Researcher: The target is a DUF2188 domain-containing protein from Micromonospora: MAGKAKPVHVVPRDGEWAVVREGNQRASSLHPTQAEAERVGRPAARADQAEFYLHGTDGRIRKRDSYGNDPNPPRDKR

The starting minibinder is: SSPYEIDIRNYNRLKRRALKKAKEEGLTDKMKETIKELAKEAGIPEENVETTANIIAMMLPTLLAKGIDPEDFPDDEQ

Predicted structure:
Amino acid sequence: MAGKAKPVHVVPRDGEWAVVREGNQRASSLHPTQAEAERVGRPAARADQAEFYLHGTDGRIRKRDSYGNDPNPPRDKR
Amino acid sequence: SSPYEIDIRNYNRLKRRALKKAKEEGLTDKMKETIKELAKEAGIPEENVETTANIIAMMLPTLLAKGIDPEDFPDDEQ
């Protein structure tokens, strides 16, 4: 297993909400609400089995989810 | 378990010090380098310094605009 996916963050930015992949200086996308940004960023983290961090307007981390430990294959029993 | 898990105590310490510096000096071209130094002092692992500083720098303008008090970031995460 080569490489590990970098975390995805949702952070407040200029009255909007940025989806940011660690290691990038620029946001992957900007959204008018935290919920919309989460709707985009969380699936991206899940697909890459990466950490996901949702920040509040005060800069505190409000939600943290790890997708790197989910080994559940979809094939077991349906 | 993810290799990118954030230690909340160190993260809060970094945000507090970065915000205090930004309130004192404004958002300068050197702010990201300043945050990197503060991250090392706050105990952020060397491998995470650059990435963490990026995330903090991205949210600082919003935190300043909202008037967030650096003392609202506790040293100790509960």

Modeller: All structures and binding effects here are computed, not measured.

Researcher: Compared with the starting design, our first reference, does the binder replacement Tyr11Phe improve binding?

Modeller: No, predicted binding is on a par, so Tyr11 stays. Either ring, projecting from helix 1, rests against target His55 and Ile61, which suggests that the hydroxyl adds little. Some contacts near the binder's N terminus drop out, including a backbone hydrogen bond between binder Ile6 and target Tyr53, at no evident cost.

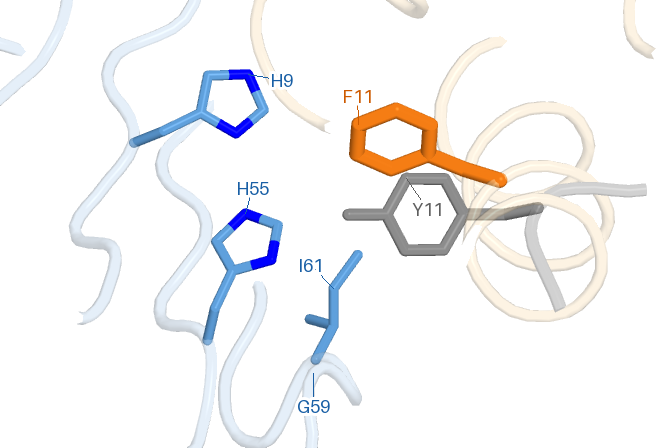
Tyr11Phe, with the old side chain in gray, the new one in orange, and target His9, His55, Gly59 and Ile61 in blue. Dashes in these pictures mark polar contacts in a single prediction; only those that persist from model to model count as bonds in the text.

Researcher: Describe how the Ser1Asn variant binds compared with the reference.

Modeller: It is predicted to bind just as the reference does, and is not kept. Neither side chain at this terminal loop position makes lasting contact with the target. The neighbouring binder Ser2 loses touch with target Glu51, apparently harmlessly.

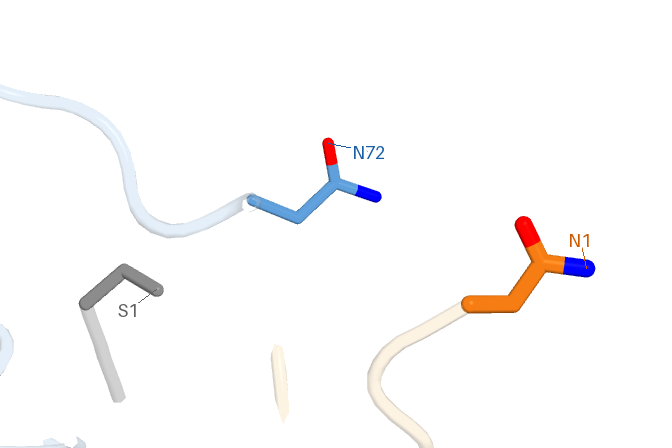
Ser1Asn and target Asn72, with the old binder laid onto the new pose.

Researcher: How does Met58Ile/Lys66Leu stack up against the reference?

Modeller: Roughly level in the predictions, so neither is carried forward. In helix 3, Met58 lies across target Val11, Arg13 and Val20, while the shorter isoleucine no longer reaches Val11. Lys66 leans on target Thr57, which leucine only grazes. Binder Met59 also parts from target His55, so the interface seems to tolerate some thinning here.

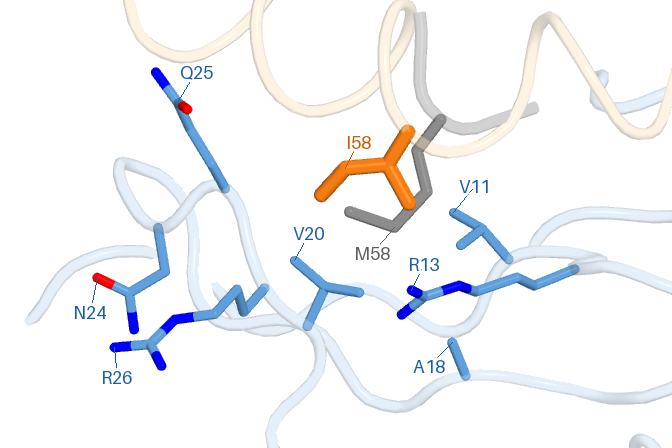
Met58Ile, with target residues including Val11, Arg13 and Val20.

Researcher: Sort Ser2Asp into one of three bins: stronger binder, weaker binder, or no change.

Modeller: No change is predicted, and the reference stands. Ser2, in the opening loop, touches target Glu51, whereas aspartate, which shares that residue's negative charge, finds no stable partner. Elsewhere, binder Tyr11 reaches target His9 and binder Thr51 hydrogen-bonds to the backbone of target Gly23, without net benefit.

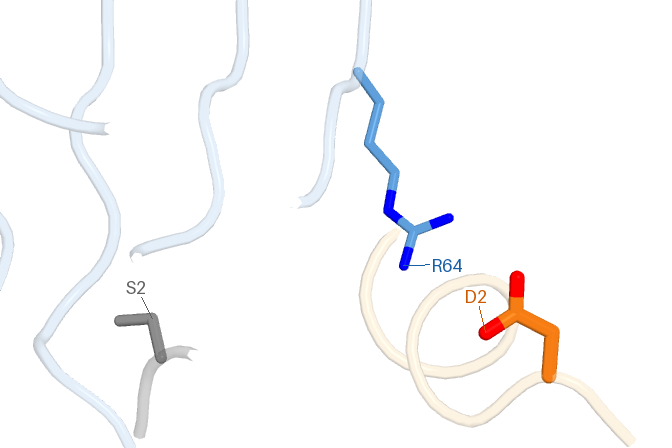
Ser2Asp and target Arg64, with the old binder superimposed on the new pose.

Researcher: Does Ser1Met favour binding or disfavour it?

Modeller: Neither, the predictions suggest, so Ser1 remains. Methionine offers a long hydrophobic side chain but settles on the target no more than serine does. Binder Ile8 and Tyr11 pick up target Tyr53 and His9 respectively, while binder Ser2 leaves target Glu51.

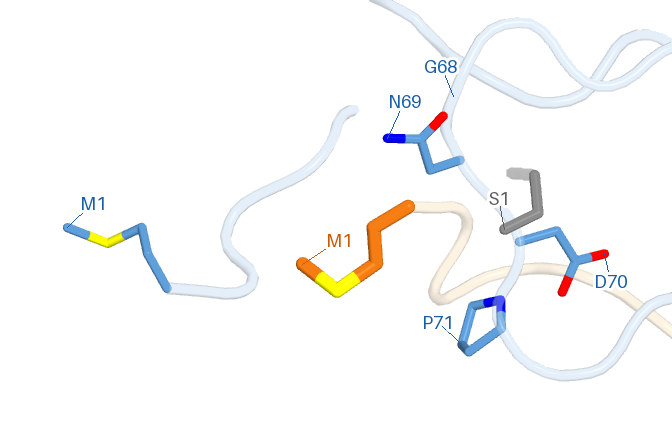
Ser1Met, with the old binder overlaid on the new pose and target residues including Asn69, Asp70 and Pro71.

Researcher: Compared with the reference, does Tyr4Phe/Asp7Leu improve binding?

Modeller: No, computed binding is on a par, and the pair is set aside. In helix 1, Tyr4 meets target Lys4, Lys6 and Pro7 and has a backbone hydrogen bond with target Tyr53; Phe4 sits against target Glu51 instead. Neither Asp7 nor Leu7 holds a target contact. Changes elsewhere may offset each other: for example, binder Glu5 loses its salt bridge to target Arg64, while binder Ile8 gains contact with target Tyr53.

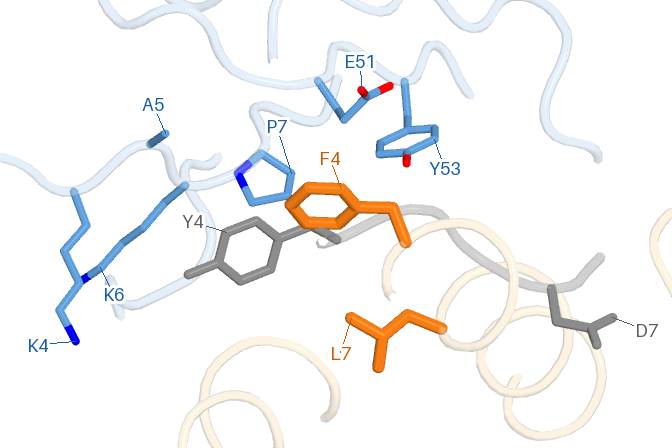
Tyr4Phe/Asp7Leu, with target residues including Lys4, Lys6, Pro7, Glu51 and Tyr53.

Researcher: Describe how Ser1His binds relative to the reference.

Modeller: It is expected to bind about as well, so the reference is unchanged. Histidine just brushes target Asn69, where serine had no regular partner. With asparagine, methionine and histidine all level with serine, binder position 1 appears to contribute little.

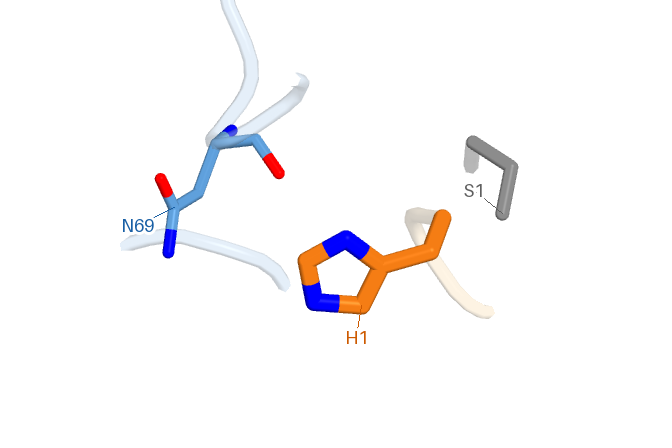
Ser1His, shown with target Asn69.

Researcher: How does Lys32Val/Glu77Arg stack up on binding?

Modeller: Roughly level with the reference, as modelled, and neither is adopted. Lys32 in helix 2 only skims target Gln25, and Glu77 in the closing loop only skims target Arg60. The replacements give up those marginal contacts, so there was probably little to lose. Target Arg64 loses its salt bridge with binder Glu5 but gains contact with binder Ile8.

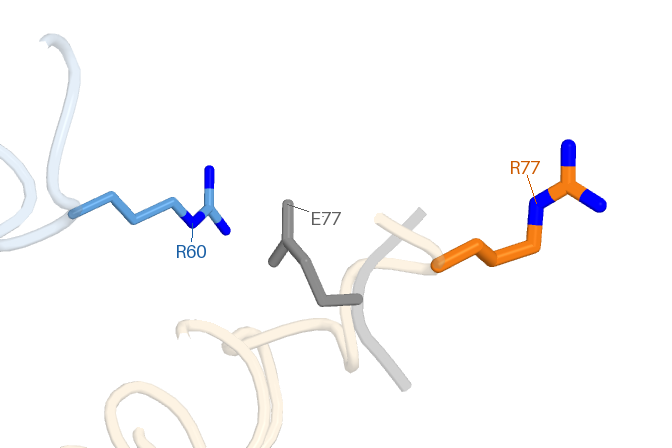
Glu77Arg, shown with target Arg60.

Researcher: Which bin does Ile55Thr belong in: stronger binder, weaker binder, or no change?

Modeller: Weaker binder, by prediction, so Ile55 stays. From helix 3, isoleucine covers His9 and Val20 on the target's strands. With threonine, the complex has no reliably predicted arrangement, so its contacts cannot be described. A smaller, polar side chain plausibly fills this patch less well and carries a hydroxyl that is costly to bury.

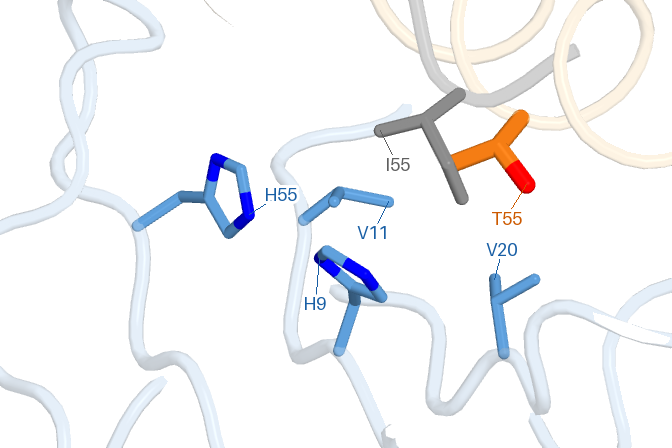
Ile55Thr, with target His9, Val11, Val20 and His55.

Researcher: Does Asn48Lys favour binding or disfavour it?

Modeller: It favours predicted binding, and this variant becomes the reference. Asn48 in helix 3 has no consistent target partner, whereas the longer, positively charged lysine forms a salt bridge with target Glu22. Along the same helix, binder Thr51 and Asn54 gain hydrogen bonds to the backbone of target Gly23 and Asn24 respectively. The charge pair may help seat the helix against this target loop.

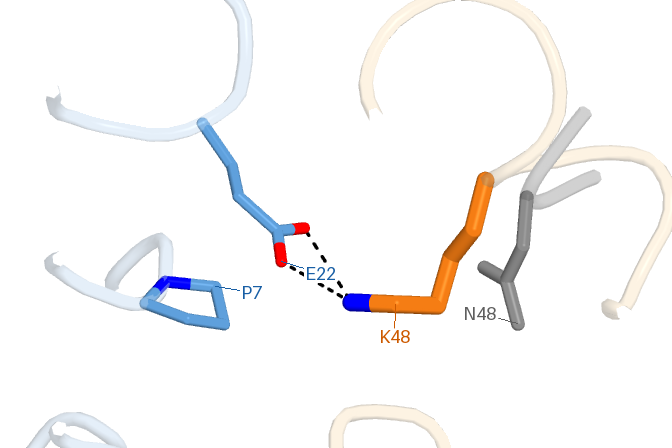
Asn48Lys, with target Pro7 and Glu22.

Researcher: Against that new reference, does Asp7Phe improve binding?

Modeller: Yes, predicted binding improves greatly, and Phe7 joins Lys48 in the reference. The contacts do not explain it: neither residue at this helix 1 position steadily touches the target in this comparison. Binder Tyr4 even loses target Pro7, and binder Ile6 loses its backbone hydrogen bond with target Tyr53. Removing the charge may not be the whole story, since leucine here, alongside Tyr4Phe, brings no gain.

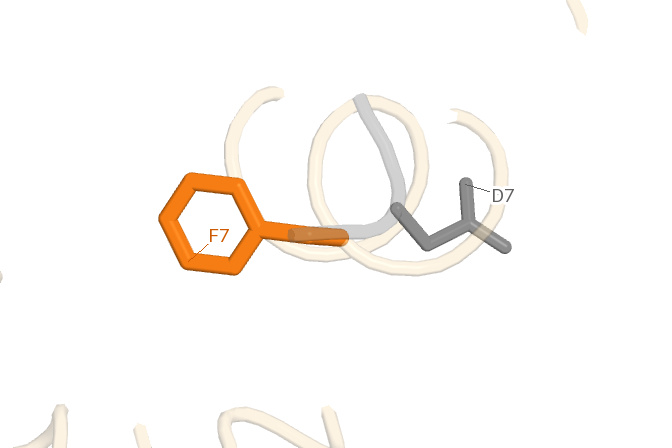
Asp7Phe, with the old binder laid onto the new pose and no target residue close enough to draw.

Researcher: Describe how Lys15Asn/Met59Gln binds compared with the reference.

Modeller: It is predicted to bind far more tightly, and both replacements enter the reference. In helix 1, Lys15 hydrogen-bonds to the backbone of target Gly59; Asn15 bonds to the backbone of target Asp58 instead, while resting against Gly59. In helix 3, binder Met59 touches target Pro12. Glutamine keeps that contact, nestles against target Gly59, and hydrogen-bonds to its backbone and to target His55.

Amides can both donate and accept hydrogen bonds, which probably suits this polar stretch, but neither replacement can take the credit alone. Elsewhere, binder Ile8 gains target Ile61 and Arg64 and binder Tyr4 gains target Asp70, while binder Lys66 and Phe73 let go of target Thr57 and Gly59 respectively.

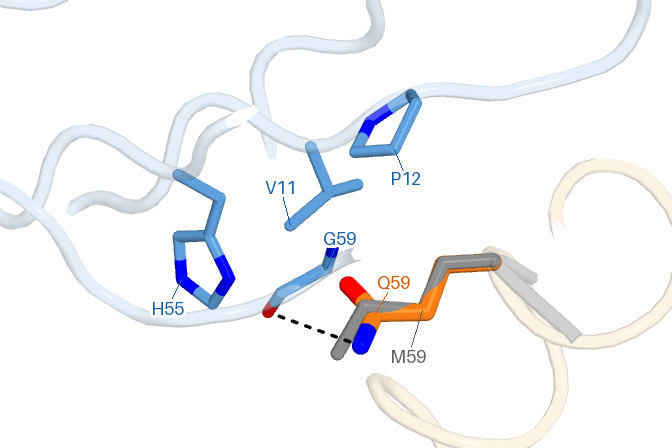
Met59Gln, with target Val11, Pro12, His55 and Gly59.

Researcher: How does Phe7Tyr stack up against the reference?

Modeller: Roughly level in computed binding, so Phe7 is retained. In the current reference it does lie against target Tyr53, while tyrosine makes only glancing contact with target His9, Glu22, Tyr53 and Ile61. An aromatic ring here may matter more than any particular contact.

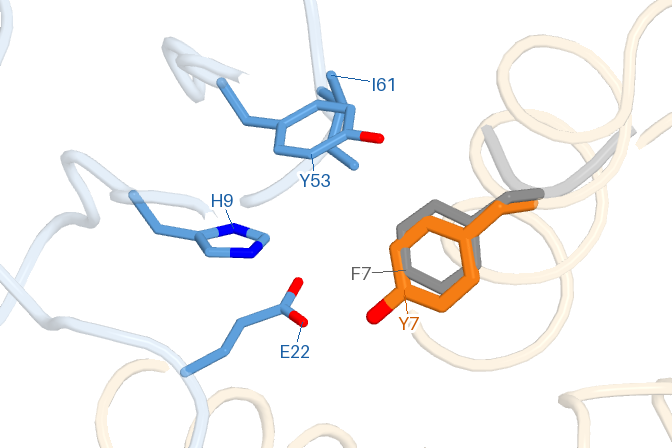
Phe7Tyr, with target His9, Glu22, Tyr53 and Ile61.

Researcher: Sort Ile8Phe/Ile68Tyr: stronger binder, weaker binder, or no change?

Modeller: A much weaker binder in the predictions, so both isoleucines stay. Ile8 in helix 1 fits among target Tyr53, Ile61 and Arg64, of which phenylalanine keeps only Ile61. In the loop after helix 3, Tyr68 preserves Ile68's contact with target Asp58 and adds packing and a hydrogen bond with target Thr57. Binder Tyr4 loses target Asp70, and binder Met58 trades target Arg26 for Arg13. A poorly fitting ring at position 8 is a plausible cause, though the replacements come together.

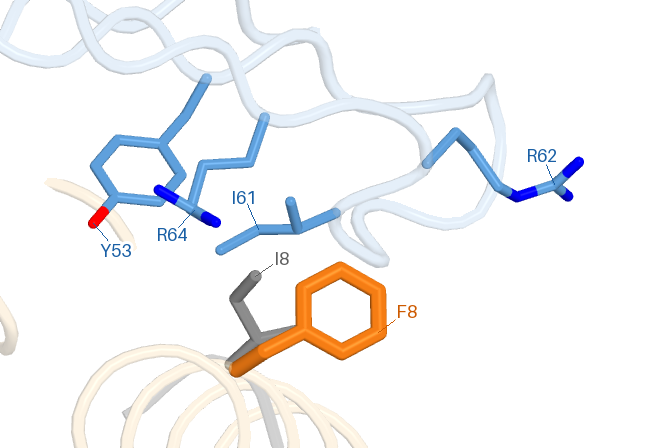
Ile8Phe, with target Tyr53, Ile61, Arg62 and Arg64.

Researcher: Does Ile68Phe favour binding or disfavour it?

Modeller: Neither, it seems from the predictions, and Ile68 remains. Phenylalanine keeps the contact with target Asp58 and extends to target Thr57 without benefit. Room for a ring here points further suspicion at Ile8Phe in the previous variant, although an effect of the Tyr68 hydroxyl is not excluded.

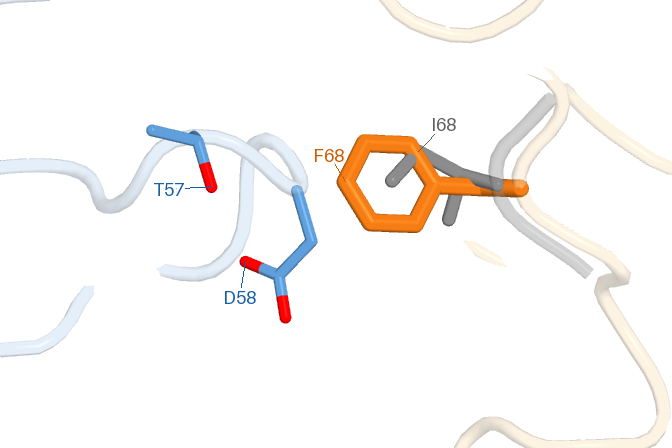
Ile68Phe, with target Thr57 and Asp58.

Researcher: Compared with the reference, does Lys48Tyr improve binding?

Modeller: No, predicted binding declines sharply, so Lys48 is kept. Uncharged tyrosine cannot form the salt bridge to target Glu22 and finds no lasting contact in its place. Binder Thr51 and Asn54 also lose their hydrogen bonds to the backbone of target Gly23 and Gln25. Since asparagine and tyrosine both trail lysine, a positive charge with enough reach is probably what counts.

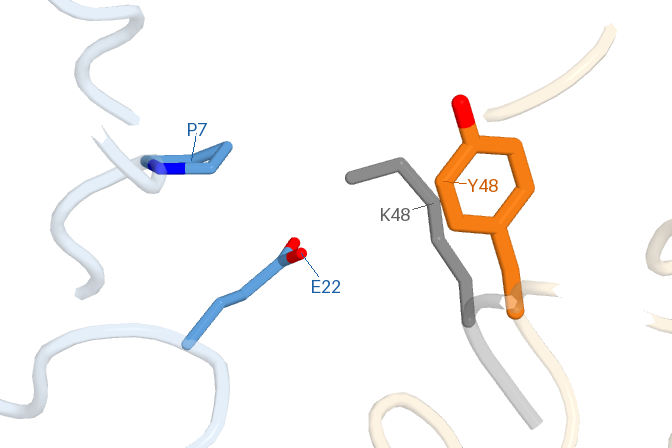
Lys48Tyr, with target Pro7 and Glu22.

Researcher: Which variant ranks best overall?

Modeller: The one carrying Asp7Phe/Lys15Asn/Asn48Lys/Met59Gln. It is predicted to bind far better than the start, and its interface is modelled with confidence. Its sequence is: SSPYEIFIRNYNRLNRRALKKAKEEGLTDKMKETIKELAKEAGIPEEKVETTANIIAMQLPTLLAKGIDPEDFPDDEQ

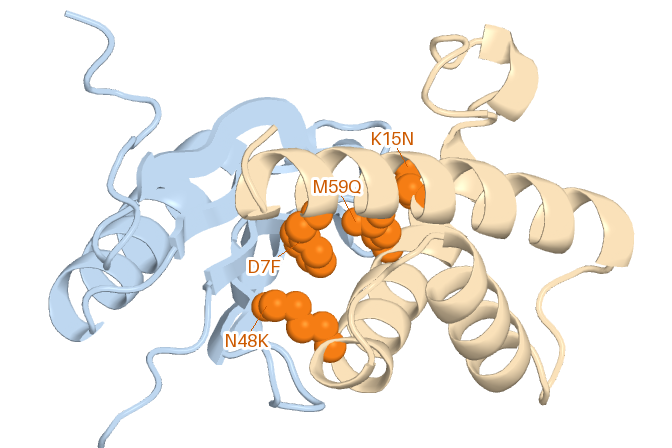
The whole final complex, with the target pale blue, the binder pale orange, and side chains that differ from the start as orange spheres.

Researcher: What does this target want from a binder?

Modeller: The predictions favour hydrophobic side chains on the target's strands and polar partners for its loops, supplied mainly by binder helices 1 and 3. On helix 1, that means an aromatic residue at position 7, isoleucine at 8 against target Tyr53, Ile61 and Arg64, and a ring at 11 over target His55 and Ile61. On helix 3, it means isoleucine at 55 against target His9, and methionine or isoleucine at 58 beside target Val20.

For polar contacts, they favour binder Lys48 opposite target Glu22, with binder Thr51 and Asn54 bonding to the adjoining loop's backbone. They also favour binder Asn15 and Gln59 together, engaging target His55 and the backbone of target Asp58 and Gly59.

Binder positions 1 and 2 appear permissive, and 68 accepts phenylalanine. The changes to avoid, on these predictions, are a small polar residue such as threonine at 55, giving up the positive charge at 48, and the bulky pair Ile8Phe/Ile68Tyr.